Researcher: The target is the glutaredoxin domain-containing protein from Spermatophyta, the seed plants, and the binder is a 66-residue minibinder.

Target sequence: MGSMFSSPQFSKEQMEAALTKAKQIVSSNPVVVFSKTYCGYCTRVKKLLSQLGATFKVIELDRESDGDEVQAALLEWTKQRTVPNVFIGGEHVGGCDSVLEKHQQGKLLPMLKDAAAIPNNPAKV

Starting binder sequence: QQKLSFEEIKEIMLDKQFEYFKENGLEPSDDTDYALYKMFQRYEEKYDAGNFDFDEFMDEFWEILQ

Everything discussed here, structures and outcomes alike, is computed: a change in binding is a prediction, not a measurement. The first variant carries the mutation Leu14Gln. Leu14 sits on the binder's first helix, where it packs against the target's Gly40, Tyr41 and Arg44, and its backbone hydrogen-bonds to Tyr41. Glutamine is of similar size but polar. What happens?

Modeller: Computed binding goes down sharply, so the starting design stays the current lead. The variant's pose is not predicted with confidence, which means no new contacts can be read for Gln14. A plausible reason is that a polar side chain is a poor replacement for a greasy one against Gly40 and Tyr41.

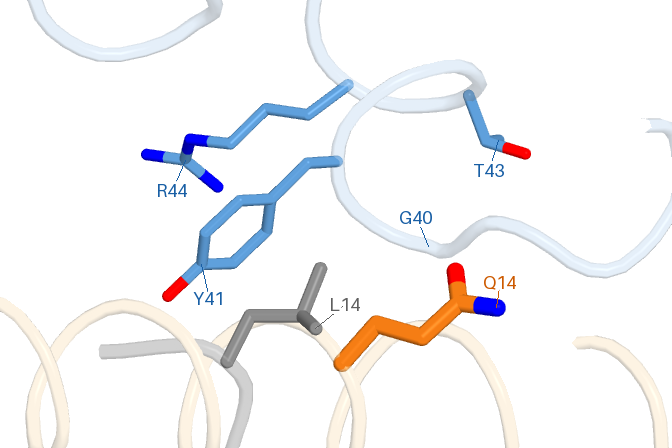
Close-up of Leu14Gln, with the old side chain in gray, the new one in orange and the target's Gly40, Tyr41, Thr43 and Arg44 in blue. Here and below, any dashes link polar atoms that lie close in one sampled model; only those that persist from model to model count as bonds in the text.

Researcher: Next is Tyr37His, on the binder's second helix. Tyr37 lies against the target's Tyr38, ring near ring. Histidine keeps an aromatic ring, but a smaller and more polar one. How does it fare?

Modeller: The modelled interface deteriorates, though not drastically, and the current lead is unchanged. His37 still touches Tyr38. Elsewhere, the binder's Phe18 picks up contact with the target's Tyr41, while Leu14 loses both its packing and its backbone hydrogen bond there. The smaller, more polar ring probably makes a weaker partner for Tyr38.

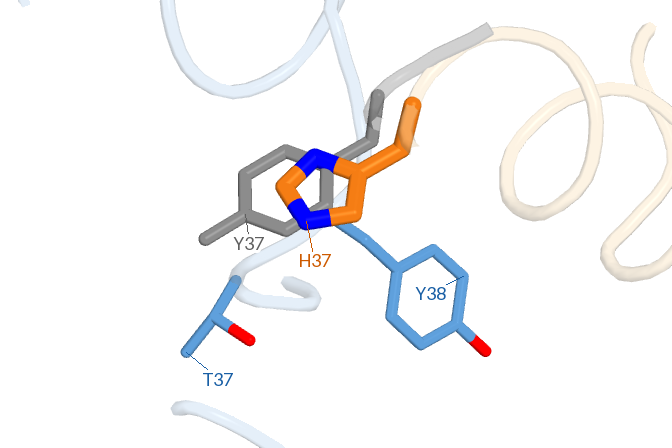
Close-up of Tyr37His beside the target's Thr37 and Tyr38.

Researcher: Now both mutations together, Leu14Gln and Tyr37His, on the same lead. That alters the contact with Gly40, Tyr41 and Arg44 on one helix and the contact with Tyr38 on the other.

Modeller: This double variant is predicted to impair binding severely, and it is not carried forward. Neither new side chain has a dependable position in the model, so there are no contacts to interpret. The result fits the single variants, since Leu14Gln alone already brings a large predicted loss.

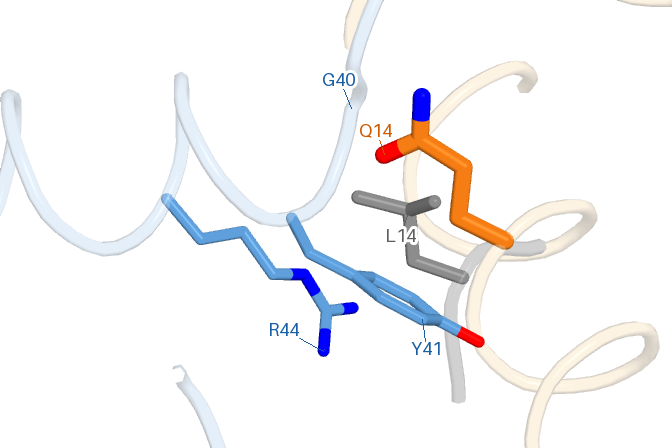
Close-up of Leu14Gln, from the variant that also carries Tyr37His, with the target's Gly40, Tyr41 and Arg44.

Researcher: Another pair touches the same two positions: Leu14Val and Tyr37Leu. Both replacements are hydrophobic. Valine is shorter than leucine, and leucine at position 37 gives up the aromatic ring that meets Tyr38. Is hydrophobicity enough?

Modeller: Not in this combination. Computed binding drops by a large margin, and the starting design remains the current lead. Again the pose is too uncertain to assign contacts to either residue. Lost reach at 14 and a lost ring at 37 could both contribute, but the pair cannot tell us how much each matters.

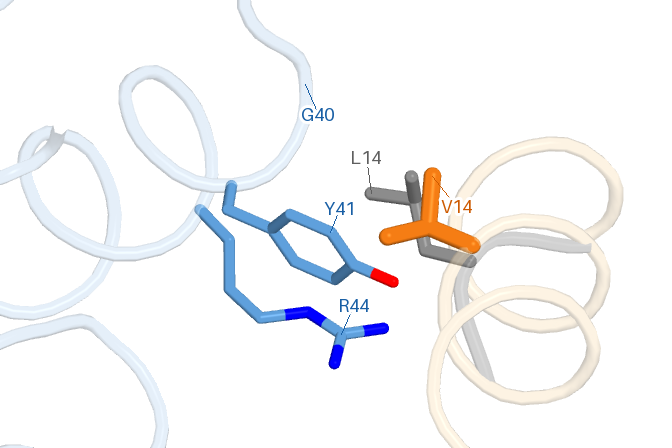
Close-up of Leu14Val, laid onto the earlier design's pose, with the target's Gly40, Tyr41 and Arg44.

Researcher: The next variant is Asp30Glu, near the start of the second helix. Asp30 packs against the target's Lys36 and forms a salt bridge with it. Glutamate has the same negative charge on a side chain one carbon longer.

Modeller: It is predicted to impair binding, so Asp30 stays. The contacts alone would not have suggested that: Glu30 keeps the salt bridge to Lys36 and adds hydrogen bonds to the target's Tyr38 and Gln71. Meanwhile Leu14 loses its backbone hydrogen bond to Tyr41, and Phe18 no longer packs on Asp97. Perhaps the longer side chain fits less well here, but added contacts clearly do not guarantee a better prediction.

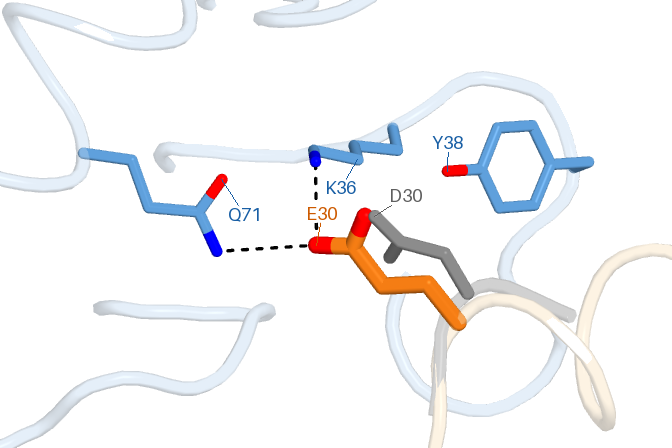
Close-up of Asp30Glu beside the target's Lys36, Tyr38 and Gln71.

Researcher: One turn further along that helix is Asp33, which packs on the target's Tyr38. The mutation is Asp33Ser, exchanging a charged side chain for a small, neutral, polar one.

Modeller: The modelled interface deteriorates, and the current lead keeps Asp33. Ser33 still packs on Tyr38, and the only listed loss is Leu14's backbone hydrogen bond to Tyr41. The contacts do not give a convincing explanation for the drop.

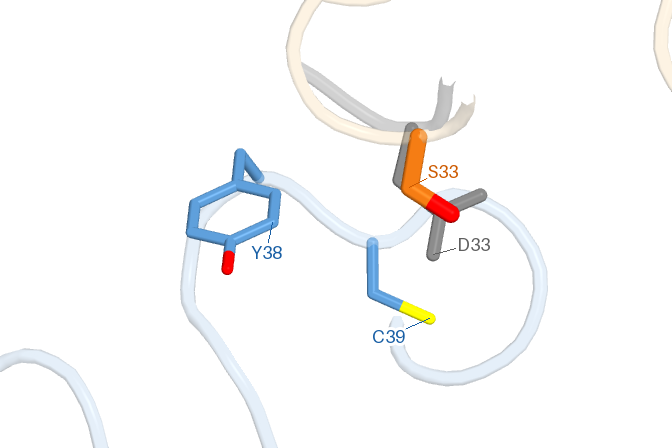
Close-up of Asp33Ser beside the target's Tyr38 and Cys39.

Researcher: Then two mutations on the first helix, Phe18Met and Phe21Asp. Phe18 makes a backbone hydrogen bond to the target's Tyr41 and packs on Asp97, while Phe21 has no steady contact with the target. One change swaps an aromatic for a flexible hydrophobic residue; the other swaps an aromatic for an acid.

Modeller: Computed binding goes up, and this double variant becomes the current lead. Met18 now packs on Tyr41, and Asp21 hydrogen-bonds to that same tyrosine. Asp33 also gains contact with the target's Cys39. Leu14's backbone hydrogen bond to Tyr41 disappears here too, so that loss does not by itself predict a worse design. A likely reason is that the pair engages Tyr41 better, although the two mutations were never separated and neither can claim the credit.

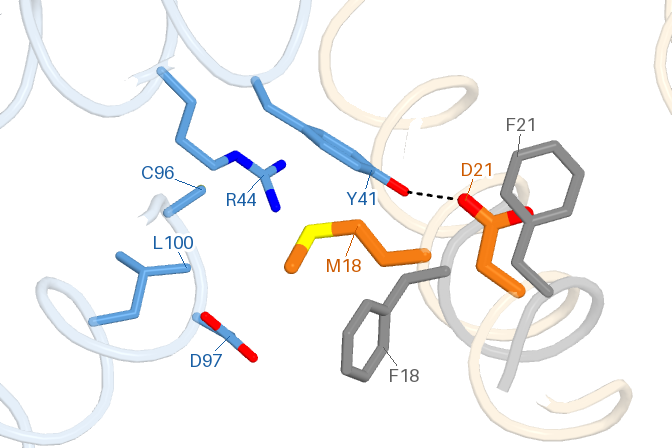
Close-up of Phe18Met and Phe21Asp with the target's Tyr41, Arg44, Cys96, Asp97 and Leu100.

Researcher: On this new lead, consider Leu14Gln. Leu14 still packs on Gly40, Tyr41 and Arg44, now with Met18 and Asp21 on the same helix.

Modeller: The predicted loss is large, and the lead does not change. This time the contacts can be read: Gln14 keeps only Gly40. Nearby, Glu11 loses its salt bridge with the target's Arg44 and packs on Lys47 instead. The polar side chain seems unable to replace leucine's hydrophobic contact.

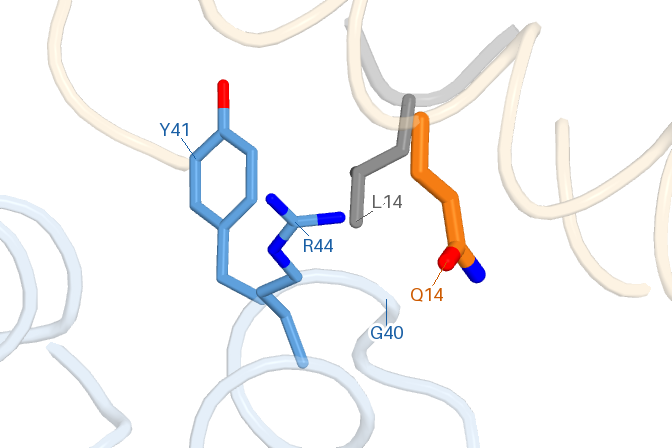
Close-up of Leu14Gln in the Met18 and Asp21 background, with the target's Gly40, Tyr41 and Arg44.

Researcher: What about Leu14Phe at the same spot? It remains hydrophobic, but is larger and aromatic, facing the same Gly40, Tyr41 and Arg44.

Modeller: Computed binding again falls a long way, leaving the current lead in place. Phe14 touches only Gly40. Glu11 loses both its backbone hydrogen bond and its salt bridge to Arg44, and Asp33 lets go of Cys39. Phenylalanine's bulk is probably the problem, so being hydrophobic is not sufficient at this position.

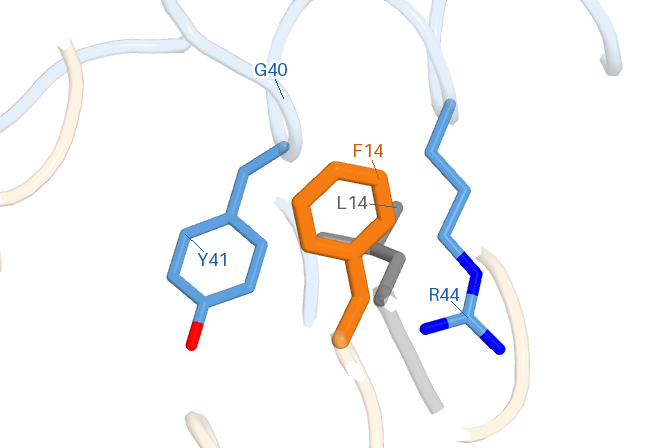
Close-up of Leu14Phe with the target's Gly40, Tyr41 and Arg44.

Researcher: Phe40Tyr is on the second helix, at a residue with no steady contact to the target. The mutation adds one hydroxyl group to the ring.

Modeller: It is predicted to improve binding, and the current lead now carries Tyr40. The new residue makes no steady target contact either. Elsewhere, the binder's Pro28 gains packing on the target's Thr82, while Asp33 loses Cys39. These small shifts do not really explain the gain; any effect of the added polar group would have to be indirect.

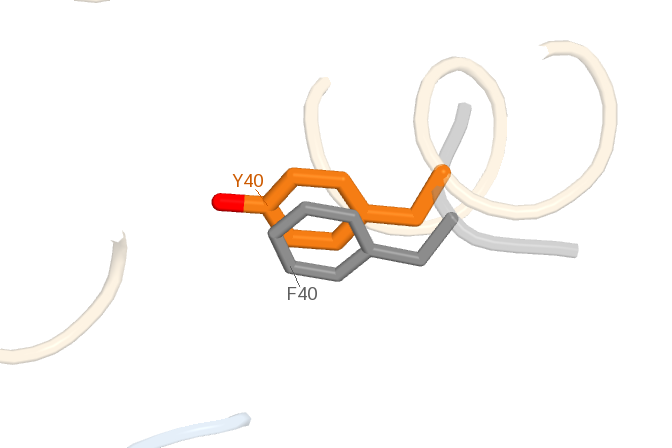
Close-up of Phe40Tyr, with no target residue close enough to be drawn.

Researcher: Back to position 37, where Tyr37 packs on the target's Tyr38. The mutation is Tyr37Trp, which trades one large aromatic for a larger one.

Modeller: Computed binding holds steady, with no meaningful difference in either direction, so the current lead keeps Tyr37. Trp37 packs on Tyr38 just as tyrosine does. Presumably either large aromatic side chain can serve against that ring.

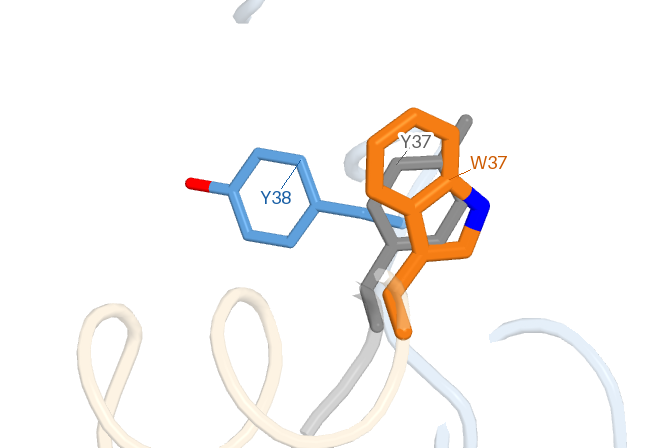
Close-up of Tyr37Trp beside the target's Tyr38.

Researcher: And Tyr37Met? Methionine is hydrophobic and flexible, but has no ring to place against Tyr38.

Modeller: The modelled interface deteriorates, and Tyr37 stays in the lead. Met37 still packs on Tyr38, and there are gains elsewhere: the binder's Glu27 forms a salt bridge with the target's Arg81, and Asp33 regains Cys39. Those extras do not rescue the prediction. The loss of aromatic character is the likeliest reason.

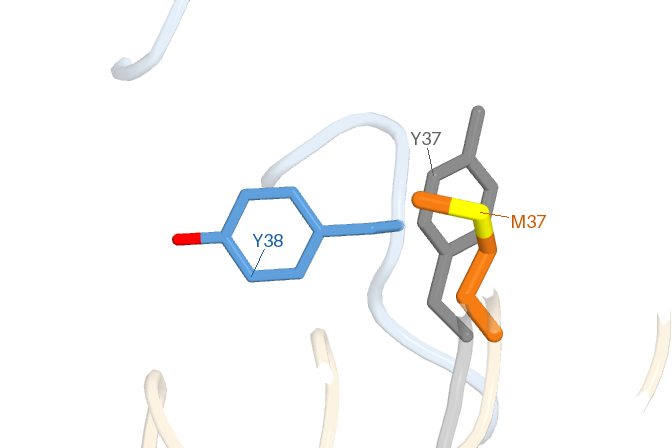
Close-up of Tyr37Met beside the target's Tyr38.

Researcher: Asp33Ser can also be placed on the current lead, which differs from the starting design at positions 18, 21 and 40. Asp33 packs on Tyr38 here as well.

Modeller: In this background, the mutation is predicted to improve binding, and the variant with Ser33 becomes the current lead. Ser33 keeps the contact with Tyr38, while Asp30 gains a hydrogen bond to the target's Gln71. That new bond may help, but the contacts do not settle why the same mutation is unfavorable in the starting design and favorable here. The effect evidently depends on the surrounding sequence.

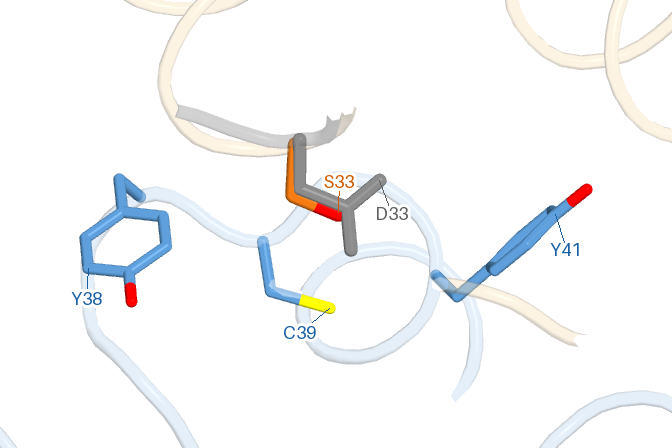
Close-up of Asp33Ser in the updated lead, with the target's Tyr38, Cys39 and Tyr41.

Researcher: Now a pair on the first helix, Glu11Asp with Leu14Gln. Glu11 makes a backbone hydrogen bond to the target's Arg44 and salt bridges to both Arg44 and Lys47. Leu14 packs on Gly40, Tyr41 and Arg44.

Modeller: Computed binding falls steeply, and neither mutation is kept. Asp11 retains the salt bridge to Lys47 but loses its links to Arg44, perhaps because its side chain is shorter. Gln14 packs on Gly40 and Tyr41, and its side chain hydrogen-bonds to Tyr41's backbone. Asp30's bond to Gln71 is lost as well. This variant alone cannot divide the blame between the two positions.

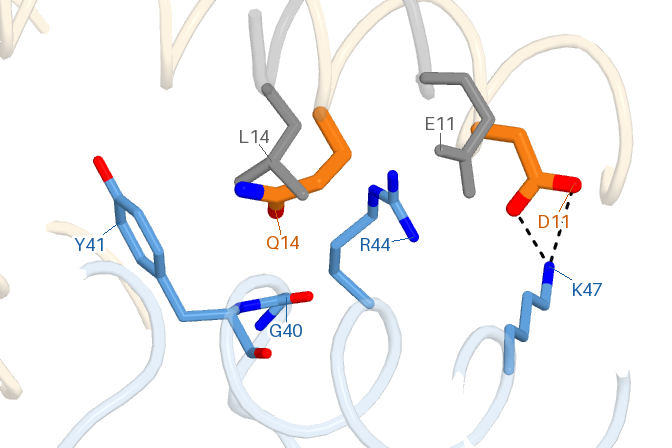
Close-up of Leu14Gln and Glu11Asp with the target's Gly40, Tyr41, Arg44 and Lys47.

Researcher: Then take Leu14Gln without the change at Glu11, on the same lead. Leu14's contacts are as before: Gly40, Tyr41 and Arg44.

Modeller: This single mutation also produces a large predicted loss, so Leu14 remains. Gln14 packs on Gly40 and its side chain hydrogen-bonds to that residue's backbone, yet contact with Tyr41 and Arg44 is gone. Glu11, though unchanged, loses both its backbone hydrogen bond and its salt bridge to Arg44. One polar bond apparently does not repay the lost hydrophobic packing. Glutamine is enough to cause a severe drop, while the separate effect of Glu11Asp remains unknown.

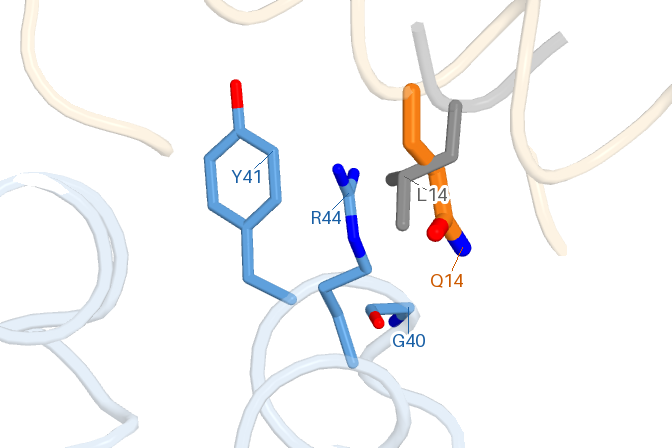
Close-up of Leu14Gln alone in the Ser33 background, with the target's Gly40, Tyr41 and Arg44.

Researcher: Asp30Thr is next. In the current lead, Asp30 packs on Lys36, forms a salt bridge with it and hydrogen-bonds to Gln71. Threonine is about as small, but uncharged.

Modeller: The modelled interface deteriorates badly, and the current lead keeps Asp30. Thr30 packs on Tyr38 instead, with no contact left to Lys36 or Gln71. Losing the negative charge opposite a lysine is the most likely reason.

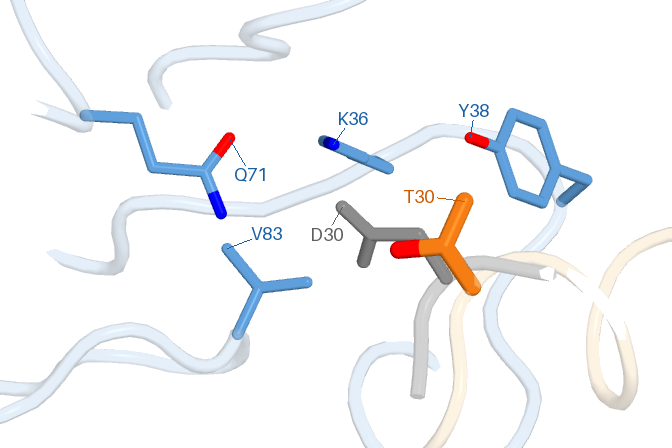
Close-up of Asp30Thr with the target's Lys36, Tyr38, Gln71 and Val83.

Researcher: Which design stands as the overall best, and how does it compare with the start?

Modeller: It is the lead with Phe18Met, Phe21Asp, Asp33Ser and Phe40Tyr. Its computed binding is far better than the starting design's, and its interface is predicted with confidence.

Final binder sequence: QQKLSFEEIKEIMLDKQMEYDKENGLEPSDDTSYALYKMYQRYEEKYDAGNFDFDEFMDEFWEILQ

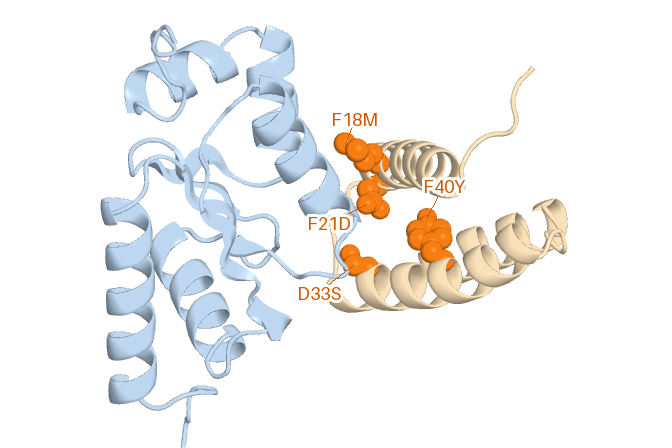
The whole final complex, with the target in pale blue, the binder in pale orange and the side chains that differ from the start as orange spheres.

Researcher: What, then, does this target want from a binder?

Modeller: The predictions favor a hydrophobic anchor of the right size at position 14, against the target's Gly40, Tyr41 and Arg44. Leucine suits it; glutamine and phenylalanine each bring a large predicted loss, and valine fares badly in a pair that leaves its own effect unclear. Close by, Glu11 reaches Arg44 and Lys47, and Asp15 reaches Arg44, so acids look sensible facing that basic patch, though neither was tested alone.

Around Tyr41, Met18 and Asp21 are favored as a pair, with their separate value unresolved. Position 30 favors a short acid facing Lys36: glutamate is predicted to be worse and uncharged threonine much worse. Position 37 favors a large aromatic against Tyr38, with tyrosine and tryptophan about equal and histidine and methionine weaker.

Two lessons call for caution. Serine at 33 is favored only in the later background, and Tyr40 helps without touching the target. So the predictions favor keeping the Leu14 anchor, the charge at 30 and the aromatic at 37, avoiding polar or bulky replacements at 14, and rechecking other mutations whenever the background changes.